Engineer: What is the target, and where does the binder sit?

Analyst: It is a DUF3090 family protein from an Actinomycetes bacterium, possibly a single domain of it. The site spans strands near its N-terminus and neighboring loops.

Engineer: The target sequence is: MGRRQRQVRYEVVDPDRFIVGTVGAPGERAFYVQAKKDRQVFSVAIEKDQVRAIVSRLEIIIAGVKRANPFELLEPMPIDDEALDSPVDSLFVTGAISISWDDQMKIVNFEFYEATSQEGQDDTEVLALSISLGSAQSFVNRSKAVVNAGRLPCPFCSIPIDPRGHLCPRANGYKR

The starting 71-residue minibinder is: NSRSLDENFEEALEEHKDEMSDEDIKSIRKAFEKVKAMMLRQPGKGKFRITFNFTDKDGNEKSLTIEIEFQ

Predicted complex (target, then binder):
Amino acid sequence: MGRRQRQVRYEVVDPDRFIVGTVGAPGERAFYVQAKKDRQVFSVAIEKDQVRAIVSRLEIIIAGVKRANPFELLEPMPIDDEALDSPVDSLFVTGAISISWDDQMKIVNFEFYEATSQEGQDDTEVLALSISLGSAQSFVNRSKAVVNAGRLPCPFCSIPIDPRGHLCPRANGYKR
Amino acid sequence: NSRSLDENFEEALEEHKDEMSDEDIKSIRKAFEKVKAMMLRQPGKGKFRITFNFTDKDGNEKSLTIEIEFQ
């Protein structure tokens, strides 16, 4: 029923970097998703629960594709543990998120929809991305680490536990 | 070059203006200015694609795609 609705769509195909990250002090962190292509960085603001929802959906997609294509090689992307690219200028605050698998093209499609703040708003923005299954797996791995890092301070040094390597605890809960 | 980007945008817009309301034109111009500002703050060259989806006076769905290139 979108008569007279207007949509601005930003498209990033196969970004060089597609990550979630945070800005701010522990306990006050703001979450952002960034996609980088050819030195251009696109950011959208997102909430922690939305990050968890993306991870859950991607895990379902990845598991389903692996079951349907058990002999297909999945080359993981290198681990990306670097901070968000600066400056963090979000296009919009994210509302609805659509994630789907295109089996013909072998890509995962994302659409991040602008959160509407007014009833009857007829202008919307969308950030659309397409990525490989390997990049989707890397996004999942990083997102789990980012979501968990700010909640588990080390009992000896009070620094948030880095799930990739912290000498103080036995960290088996972040990776296999 | 900012002037060249503005000229390319206006040329593309002119080709489609007779299908667009004043509100449509205002909306795509706002999006263009946002992207231009973002690109000017970021170092390097690149190419952007913006697709503007709207409904014309007859109820037909239309799309306008603008490519923005920094050298």
């Amino acid at each position: 029923m979108g008569r007279r609705q207007r949509q601005v769509r930003y498209e990033v195909v196969d970004p060089d970097r597609f990550i979630v990250g945070t800005v701010g002090a522990p306990g006050e962190r703001a979450f952002y998703v960034q996609a980088k292509k050819d030195r251009q960085v696109f950011s959208v603001a997102i909430e922690k629960d939305q990050v968890r929802a993306i991870v859950s959906r991607l895990e379902i997609i990845i598991a389903g594709v692996k079951r349907a294509n058990p002999f297909e090689l999945l080359e993981p992307m290198p681990i990306d543990d670097e901070a968000l690219d600066s400056p963090v200028d979000s296009l919009f605050v994210t509302g609805a998120i659509s994630i789907s698998w295109d089996d013909q093209m072998k890509i995962v499609n994302f659409e991040f929809y602008e959160a509407t703040s007014q009833e009857g708003q007829d202008d919307t923005e969308v950030l659309a991305l397409s990525i490989s299954l390997g990049s989707a797996q890397s996004f999942v791995n990083r997102s789990k680490a980012v979501v968990n890092a700010g909640r588990l301070p080390c009992p000896f040094c009070s620094i948030p536990i880095d799930p990739r390597g912290h000498l103080c605890p036995r960290a088996n809960g972040y990776k296999r | 070059n900012s002037r060249s980007l503005d000229e390319n945008f206006e040329e593309a817009l002119e080709e489609h203006k007779d299908e667009m309301s004043d509100e449509d034109i205002k909306s795509i111009r706002k999006a263009f200015e946002k992207v231009k500002a973002m690109m000017l703050r970021q170092p390097g060259k690149g190419k952007f694609r913006i697709t503007f989806n709207f409904t014309d006076k007859d109820g037909n769905e239309k799309s306008l795609t603008i490519e923005i290139e920094f050298q």

How do they meet?

Analyst: The binder's first strand pairs with the target strand carrying Gln7 and Arg9, while its second helix covers target Val8, Tyr10 and Leu91. All structures and binding outcomes here are predictions, with no measured affinity behind them.

Engineer: What about K34F, K45Q and G46T? Helix residue Lys34 packs on target Leu91, hydrogen-bonds to its backbone and salt-bridges to Glu125. Binder Lys45 and Gly46 graze target Asp38 and Gln40.

Analyst: Together they are expected to hurt badly. No reliable pose emerges, so blame cannot be assigned.

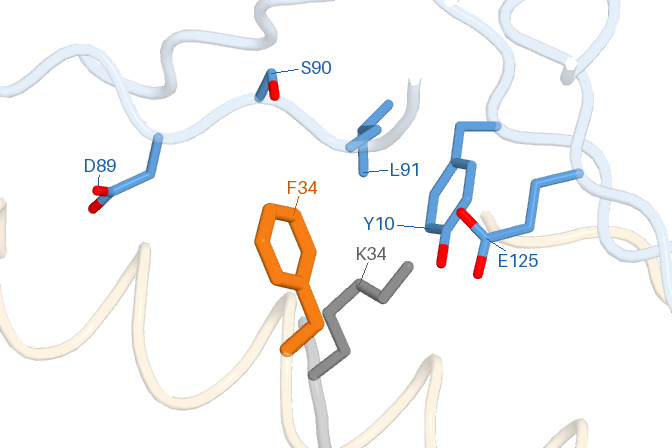
K34F near target Leu91 and Glu125, with the old side chain gray, the new orange and target residues blue. In every panel, a dashed line is a polar contact in that particular model; only those that persist from model to model count as bonds in the text.

Engineer: And K34S alone, replacing that same lysine?

Analyst: It is computed to be strongly unfavorable. Serine makes no lasting contact, probably being too short to reach target Leu91 or Glu125.

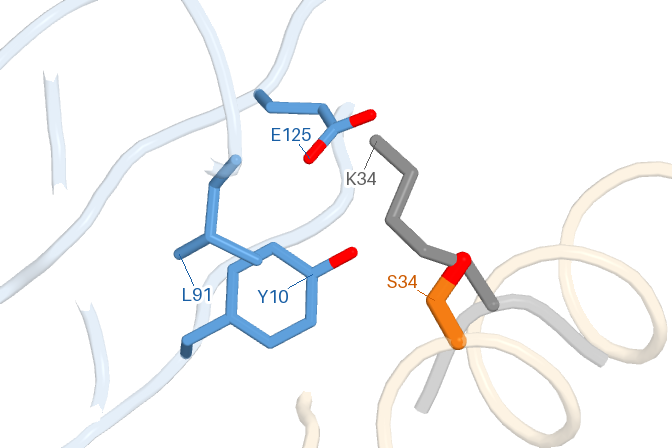
K34S near target Leu91 and Glu125.

Engineer: How about K34L with I50Q? Besides Lys34, this replaces Ile50, a strand residue resting on target Tyr10.

Analyst: The pair is expected to hurt greatly, and the pose is uncertain. Losing the lysine's contacts or putting a polar group against the ring could be responsible.

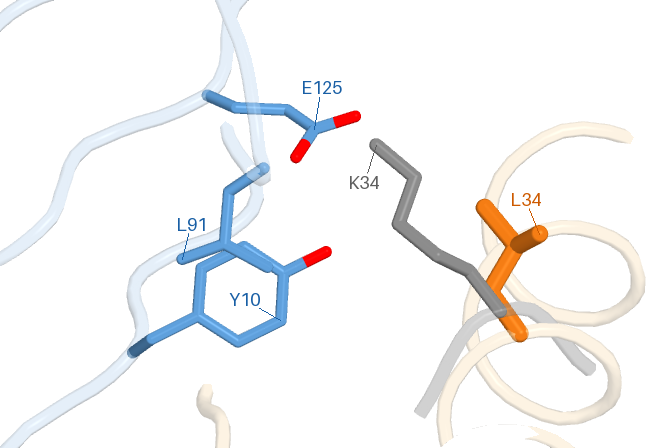
K34L laid onto the earlier design's pose, near target Leu91 and Glu125.

Engineer: Take S27T, R41K and K45P. On the helix, Ser27 grazes target Arg6 and Arg41 salt-bridges to Asp89. Loop residue Lys45 brushes target Arg39.

Analyst: These are expected to help, and the design becomes the current lead. Thr27 packs on target Arg6, Lys41 keeps the bridge, and Pro45 makes little contact. Backbone pairing extends to target Gln5 and Glu11, which may explain the shared gain.

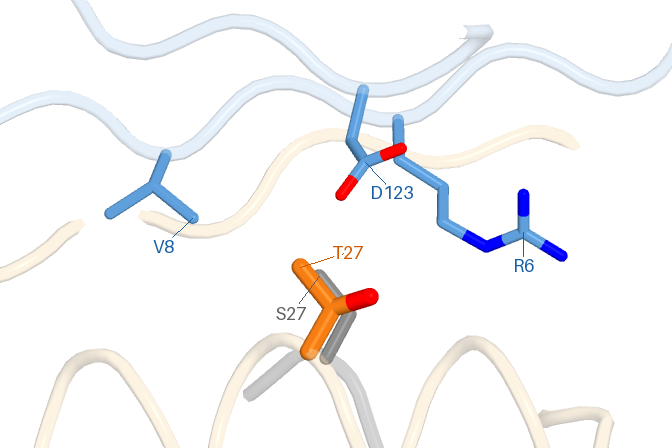
S27T near target Arg6, Val8 and Asp123.

Engineer: What of E23D and A31S, both on the helix? Glu23 skims target Arg6, and Ala31 sits on Val8.

Analyst: The combination is computed to be unfavorable. Asp23 remains marginal. Ser31 hydrogen-bonds to target Tyr10, but binder Phe48 leaves that ring. A hydroxyl may suit this hydrophobic patch poorly.

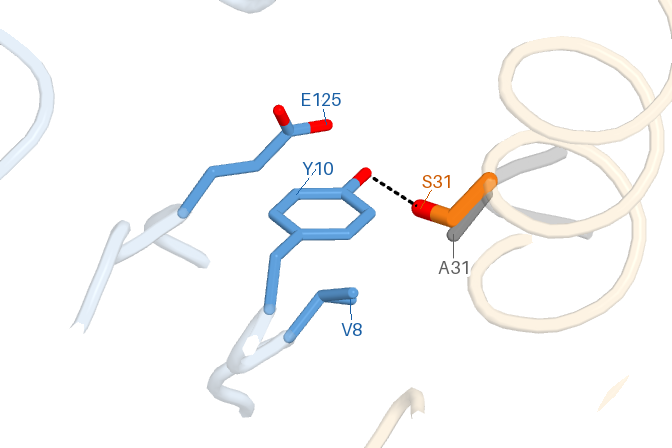
A31S near target Val8 and Tyr10.

Engineer: And F48Y? This strand phenylalanine lies against target Tyr10, Val12 and Phe42.

Analyst: It is expected to hurt. Tyr48 keeps target Phe42 and hydrogen-bonds to Gln40, but loses Tyr10 and Val12, while the helix loses packing on Leu91. The hydroxyl seems to draw the ring away from its hydrophobic partners.

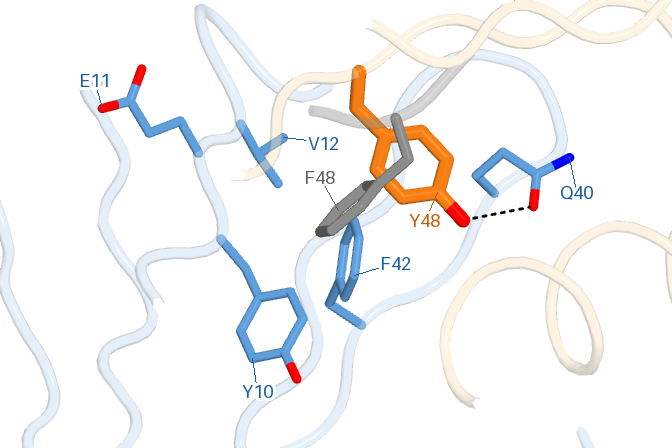
F48Y near target Tyr10, Gln40 and Phe42.

Engineer: Consider T27S, K41P and S63T. Thr27 packs on target Arg6, Lys41 bridges to Asp89, and Ser63, on the binder's second strand, has no regular partner.

Analyst: They are computed to be about neutral, so the current lead stays. The packing and bridge go, and Thr63 stays uninvolved. New backbone hydrogen bonds to target Arg39, Gln40 and Val41 perhaps compensate.

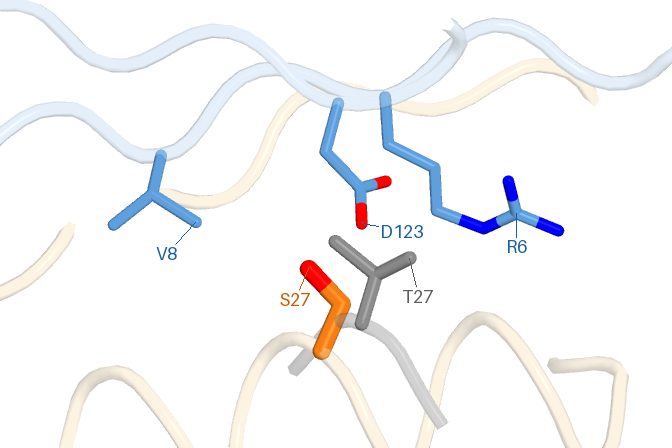
T27S near target Arg6, Val8 and Asp123.

Engineer: What do M39V and F52H do? Helix residue Met39 leans on target Gln40, and strand residue Phe52 covers Arg6, Gln7 and Val8.

Analyst: They are expected to hurt severely. Val39 hardly reaches target Gln40. His52 keeps Arg6 and hydrogen-bonds to the Gln7 backbone, but leaves Val8. Lost hydrophobic cover at either position is a plausible cause.

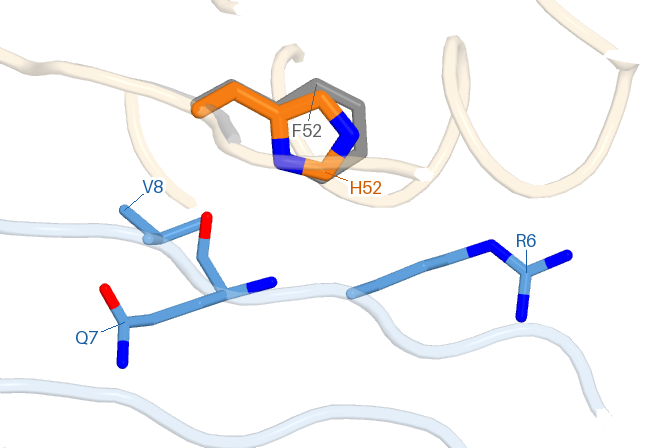
F52H near target Arg6, Gln7 and Val8.

Engineer: How about E23L, V35A and K47R? Glu23 skims target Arg6, helix residue Val35 packs on Tyr10 and Phe42, and strand residue Lys47 grazes Gln40.

Analyst: This design is computed to be unfavorable. Leu23 gains packing on target Arg6 and Arg47 bridges to Asp38, but Ala35 scarcely meets Tyr10. The lost aromatic contacts may outweigh those additions.

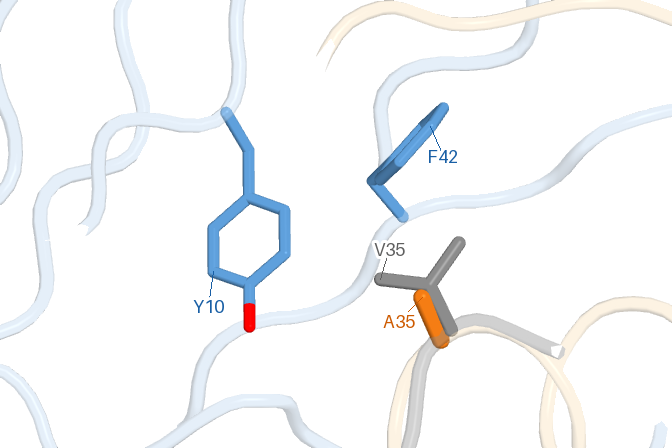
V35A near target Tyr10 and Phe42.

Engineer: And G46A with I50V, on the first strand? Gly46 brushes target Gln40, and Ile50 rests on Tyr10.

Analyst: The pair is expected to hurt. Ala46 stays peripheral and Val50 still meets target Tyr10, so the contacts offer no explanation.

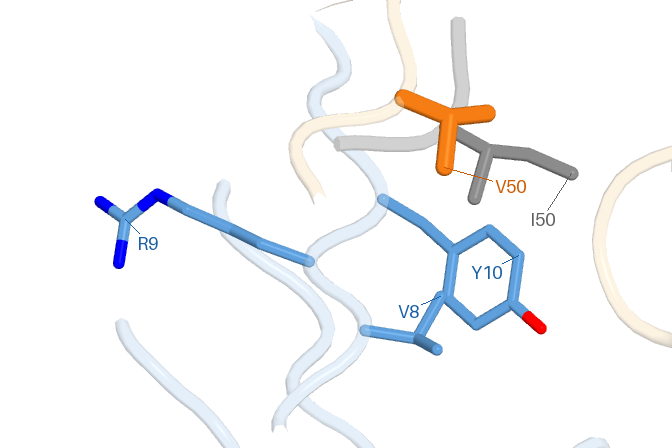
I50V near target Val8, Arg9 and Tyr10.

Engineer: What about A31Q and M39Q, where the helix meets target Val8 and Gln40, respectively?

Analyst: They are computed to be highly unfavorable. Gln31 hydrogen-bonds to target Tyr10, and Gln39 to Arg39 and Val41. As with Ser31, though, binder Phe48 leaves Tyr10 and the pairing with target Gln5 goes. Added polar contacts apparently fail to cover the disruption.

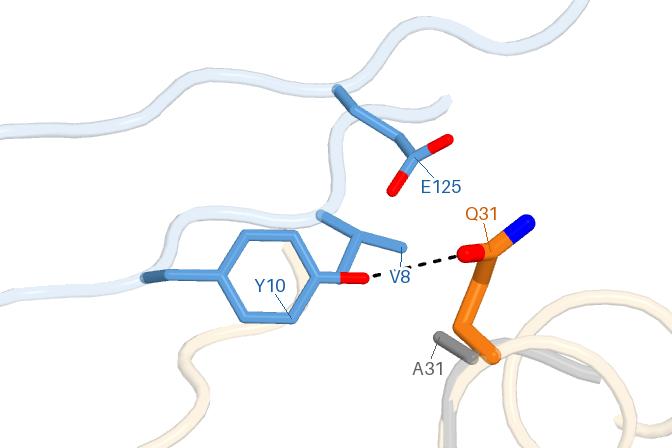
A31Q near target Val8, Tyr10 and Glu125.

Engineer: Take F52V, T55Y and D58L. Phe52 covers target Arg6 through Val8, strand residue Thr55 makes backbone bonds to Arg4 and Gln5, and loop residue Asp58 has no stable contact.

Analyst: Together they are expected to hurt a great deal. Val52 retains only target Val8, Tyr55 trades the backbone bonds for packing on Arg4, and Leu58 finds no partner. Reduced cover and shorter pairing could both contribute.

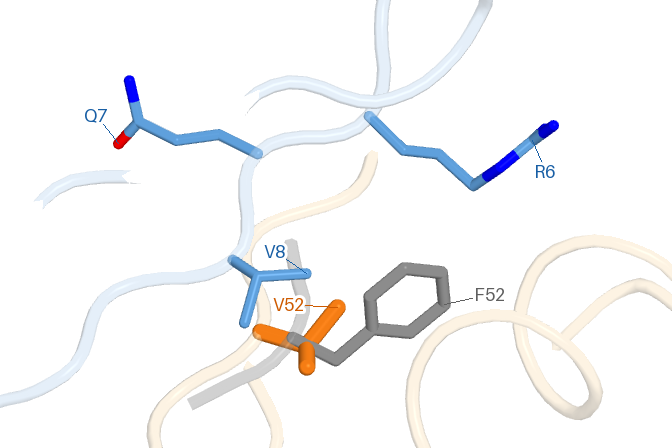
F52V near target Arg6, Gln7 and Val8.

Engineer: And P43G? This proline, in the loop after the helix, just grazes target Arg39.

Analyst: It is computed to be favorable and becomes the current lead. The backbones of binder Met39, Gly43 and Gly44 now hydrogen-bond to target Gln40, and Pro45 packs on Asp38. Glycine's flexibility probably lets the loop settle there, although Lys34 stops packing on target Leu91 and Phe48 on Tyr10.

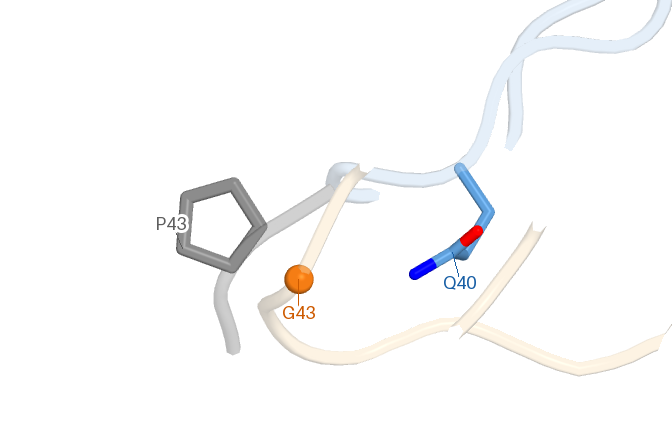
P43G near target Gln40.

Engineer: What does K34S do in this background? Lys34 still bonds to the target's Leu91 backbone and Glu125.

Analyst: It is expected to make little difference and is not kept. Ser34 again has no lasting contact, while binder Thr55 pairs with target Gln5. The reshaped loop may have made the lysine dispensable.

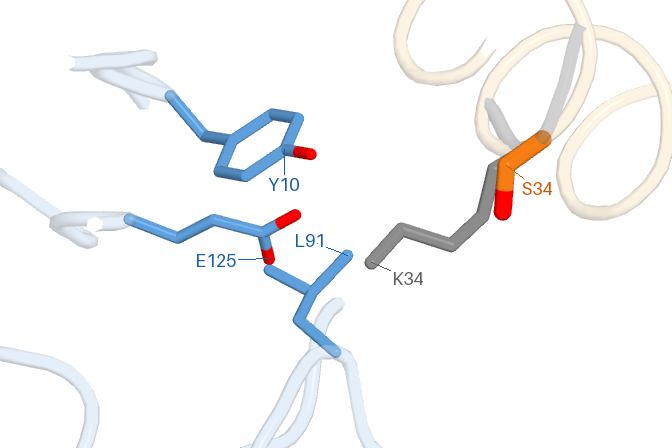
K34S near target Tyr10, Leu91 and Glu125.

Engineer: How about F48K with T55Y? In the current lead, Phe48 touches target Phe42 and Thr55 has no steady partner.

Analyst: That is computed to be unfavorable. Lys48 meets target Gln40, Val41 and Phe42, and Tyr55 packs on Arg4, but binder Pro45 leaves Asp38. A charge beside the aromatic patch may be costly, though neither edit is isolated.

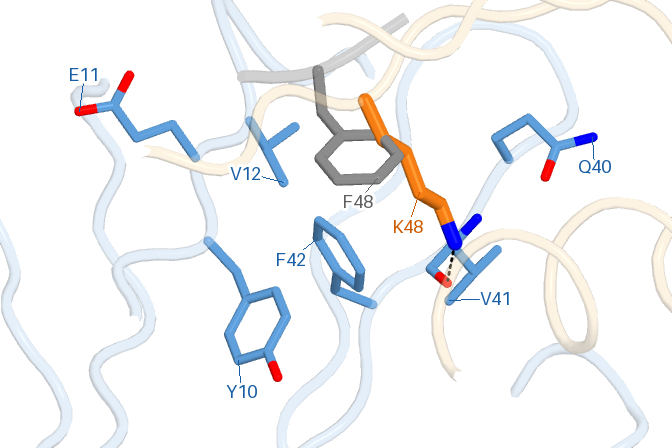
F48K near target Gln40, Val41 and Phe42.

Engineer: And K34L with F48I? Lys34 bonds to target Leu91 and Glu125, and Phe48 packs on Phe42.

Analyst: They are expected to help, and both enter the current lead. Leu34 has no persistent contact, but Ile48 touches both target Tyr10 and Phe42. Binder Met39 also reaches Phe42, and Thr55 pairs with target Gln5. Better hydrophobic packing is a likely reason, with credit belonging to the pair.

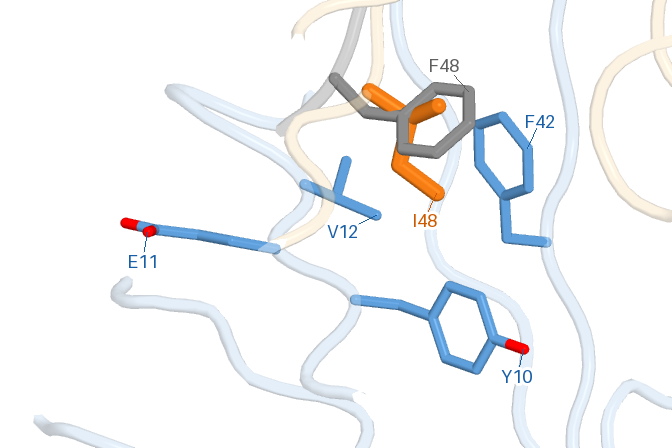
F48I near target Tyr10 and Phe42.

Engineer: What of K41R, at the salt bridge to target Asp89?

Analyst: It is computed to be roughly neutral, so lysine stays. Arginine forms the same bridge, suggesting either positive side chain serves.

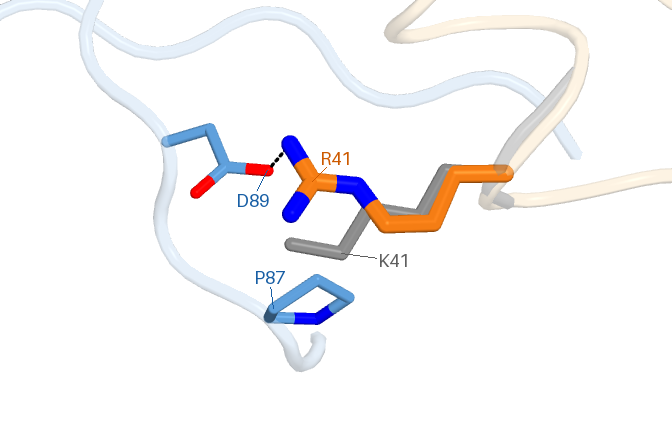
K41R near target Pro87 and Asp89.

Engineer: And K57A? This loop lysine only brushes target Arg4.

Analyst: Little change is expected, and it is not adopted. Alanine is equally peripheral, which probably explains why.

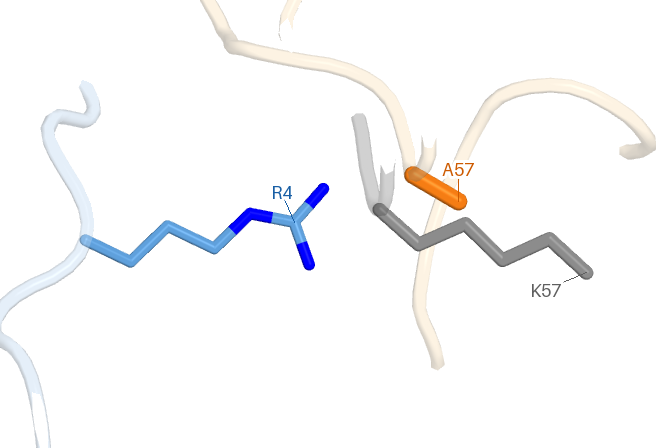
K57A near target Arg4.

Engineer: Which design is best overall?

Analyst: The one carrying S27T, K34L, R41K, P43G, K45P and F48I. It is computed to be far more favorable than the start, with a confidently modelled interface.

Its sequence is: NSRSLDENFEEALEEHKDEMSDEDIKTIRKAFELVKAMMLKQGGPGKIRITFNFTDKDGNEKSLTIEIEFQ

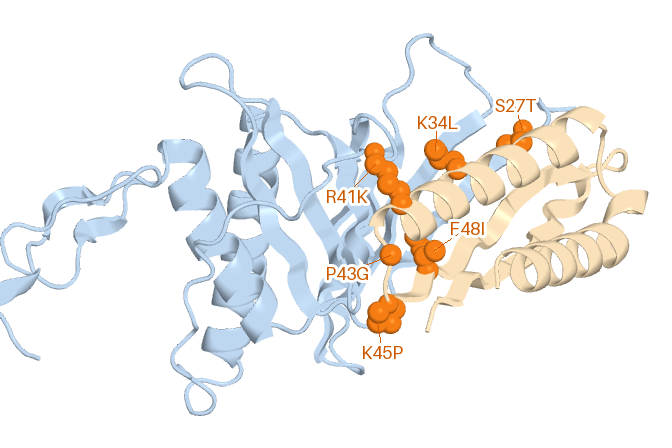
The final complex, with the target pale blue, the binder pale orange and side chains differing from the start as orange spheres.

Engineer: So what does this target want from a binder?

Analyst: The predictions favor a strand pairing its backbone with target Gln5, Gln7, Arg9 and Glu11. Beside it, they favor hydrophobic side chains over target Val8, Tyr10 and Phe42: small Ala31, branched Val35, Ile48 and Ile50, long Met39 and aromatic Phe52. A flexible Gly43 lets the binder's loop bond to target Gln40. At the edges, binder Asp24 and Thr27 meet target Arg6, and lysine or arginine at 41 meets Asp89. Binder Lys34 appears important before the loop is reshaped and replaceable afterward.

The predictions disfavor polar groups at binder positions 31 and 48, even when they add hydrogen bonds, and smaller side chains at 35, 50 and 52, though most of that evidence comes from combined edits.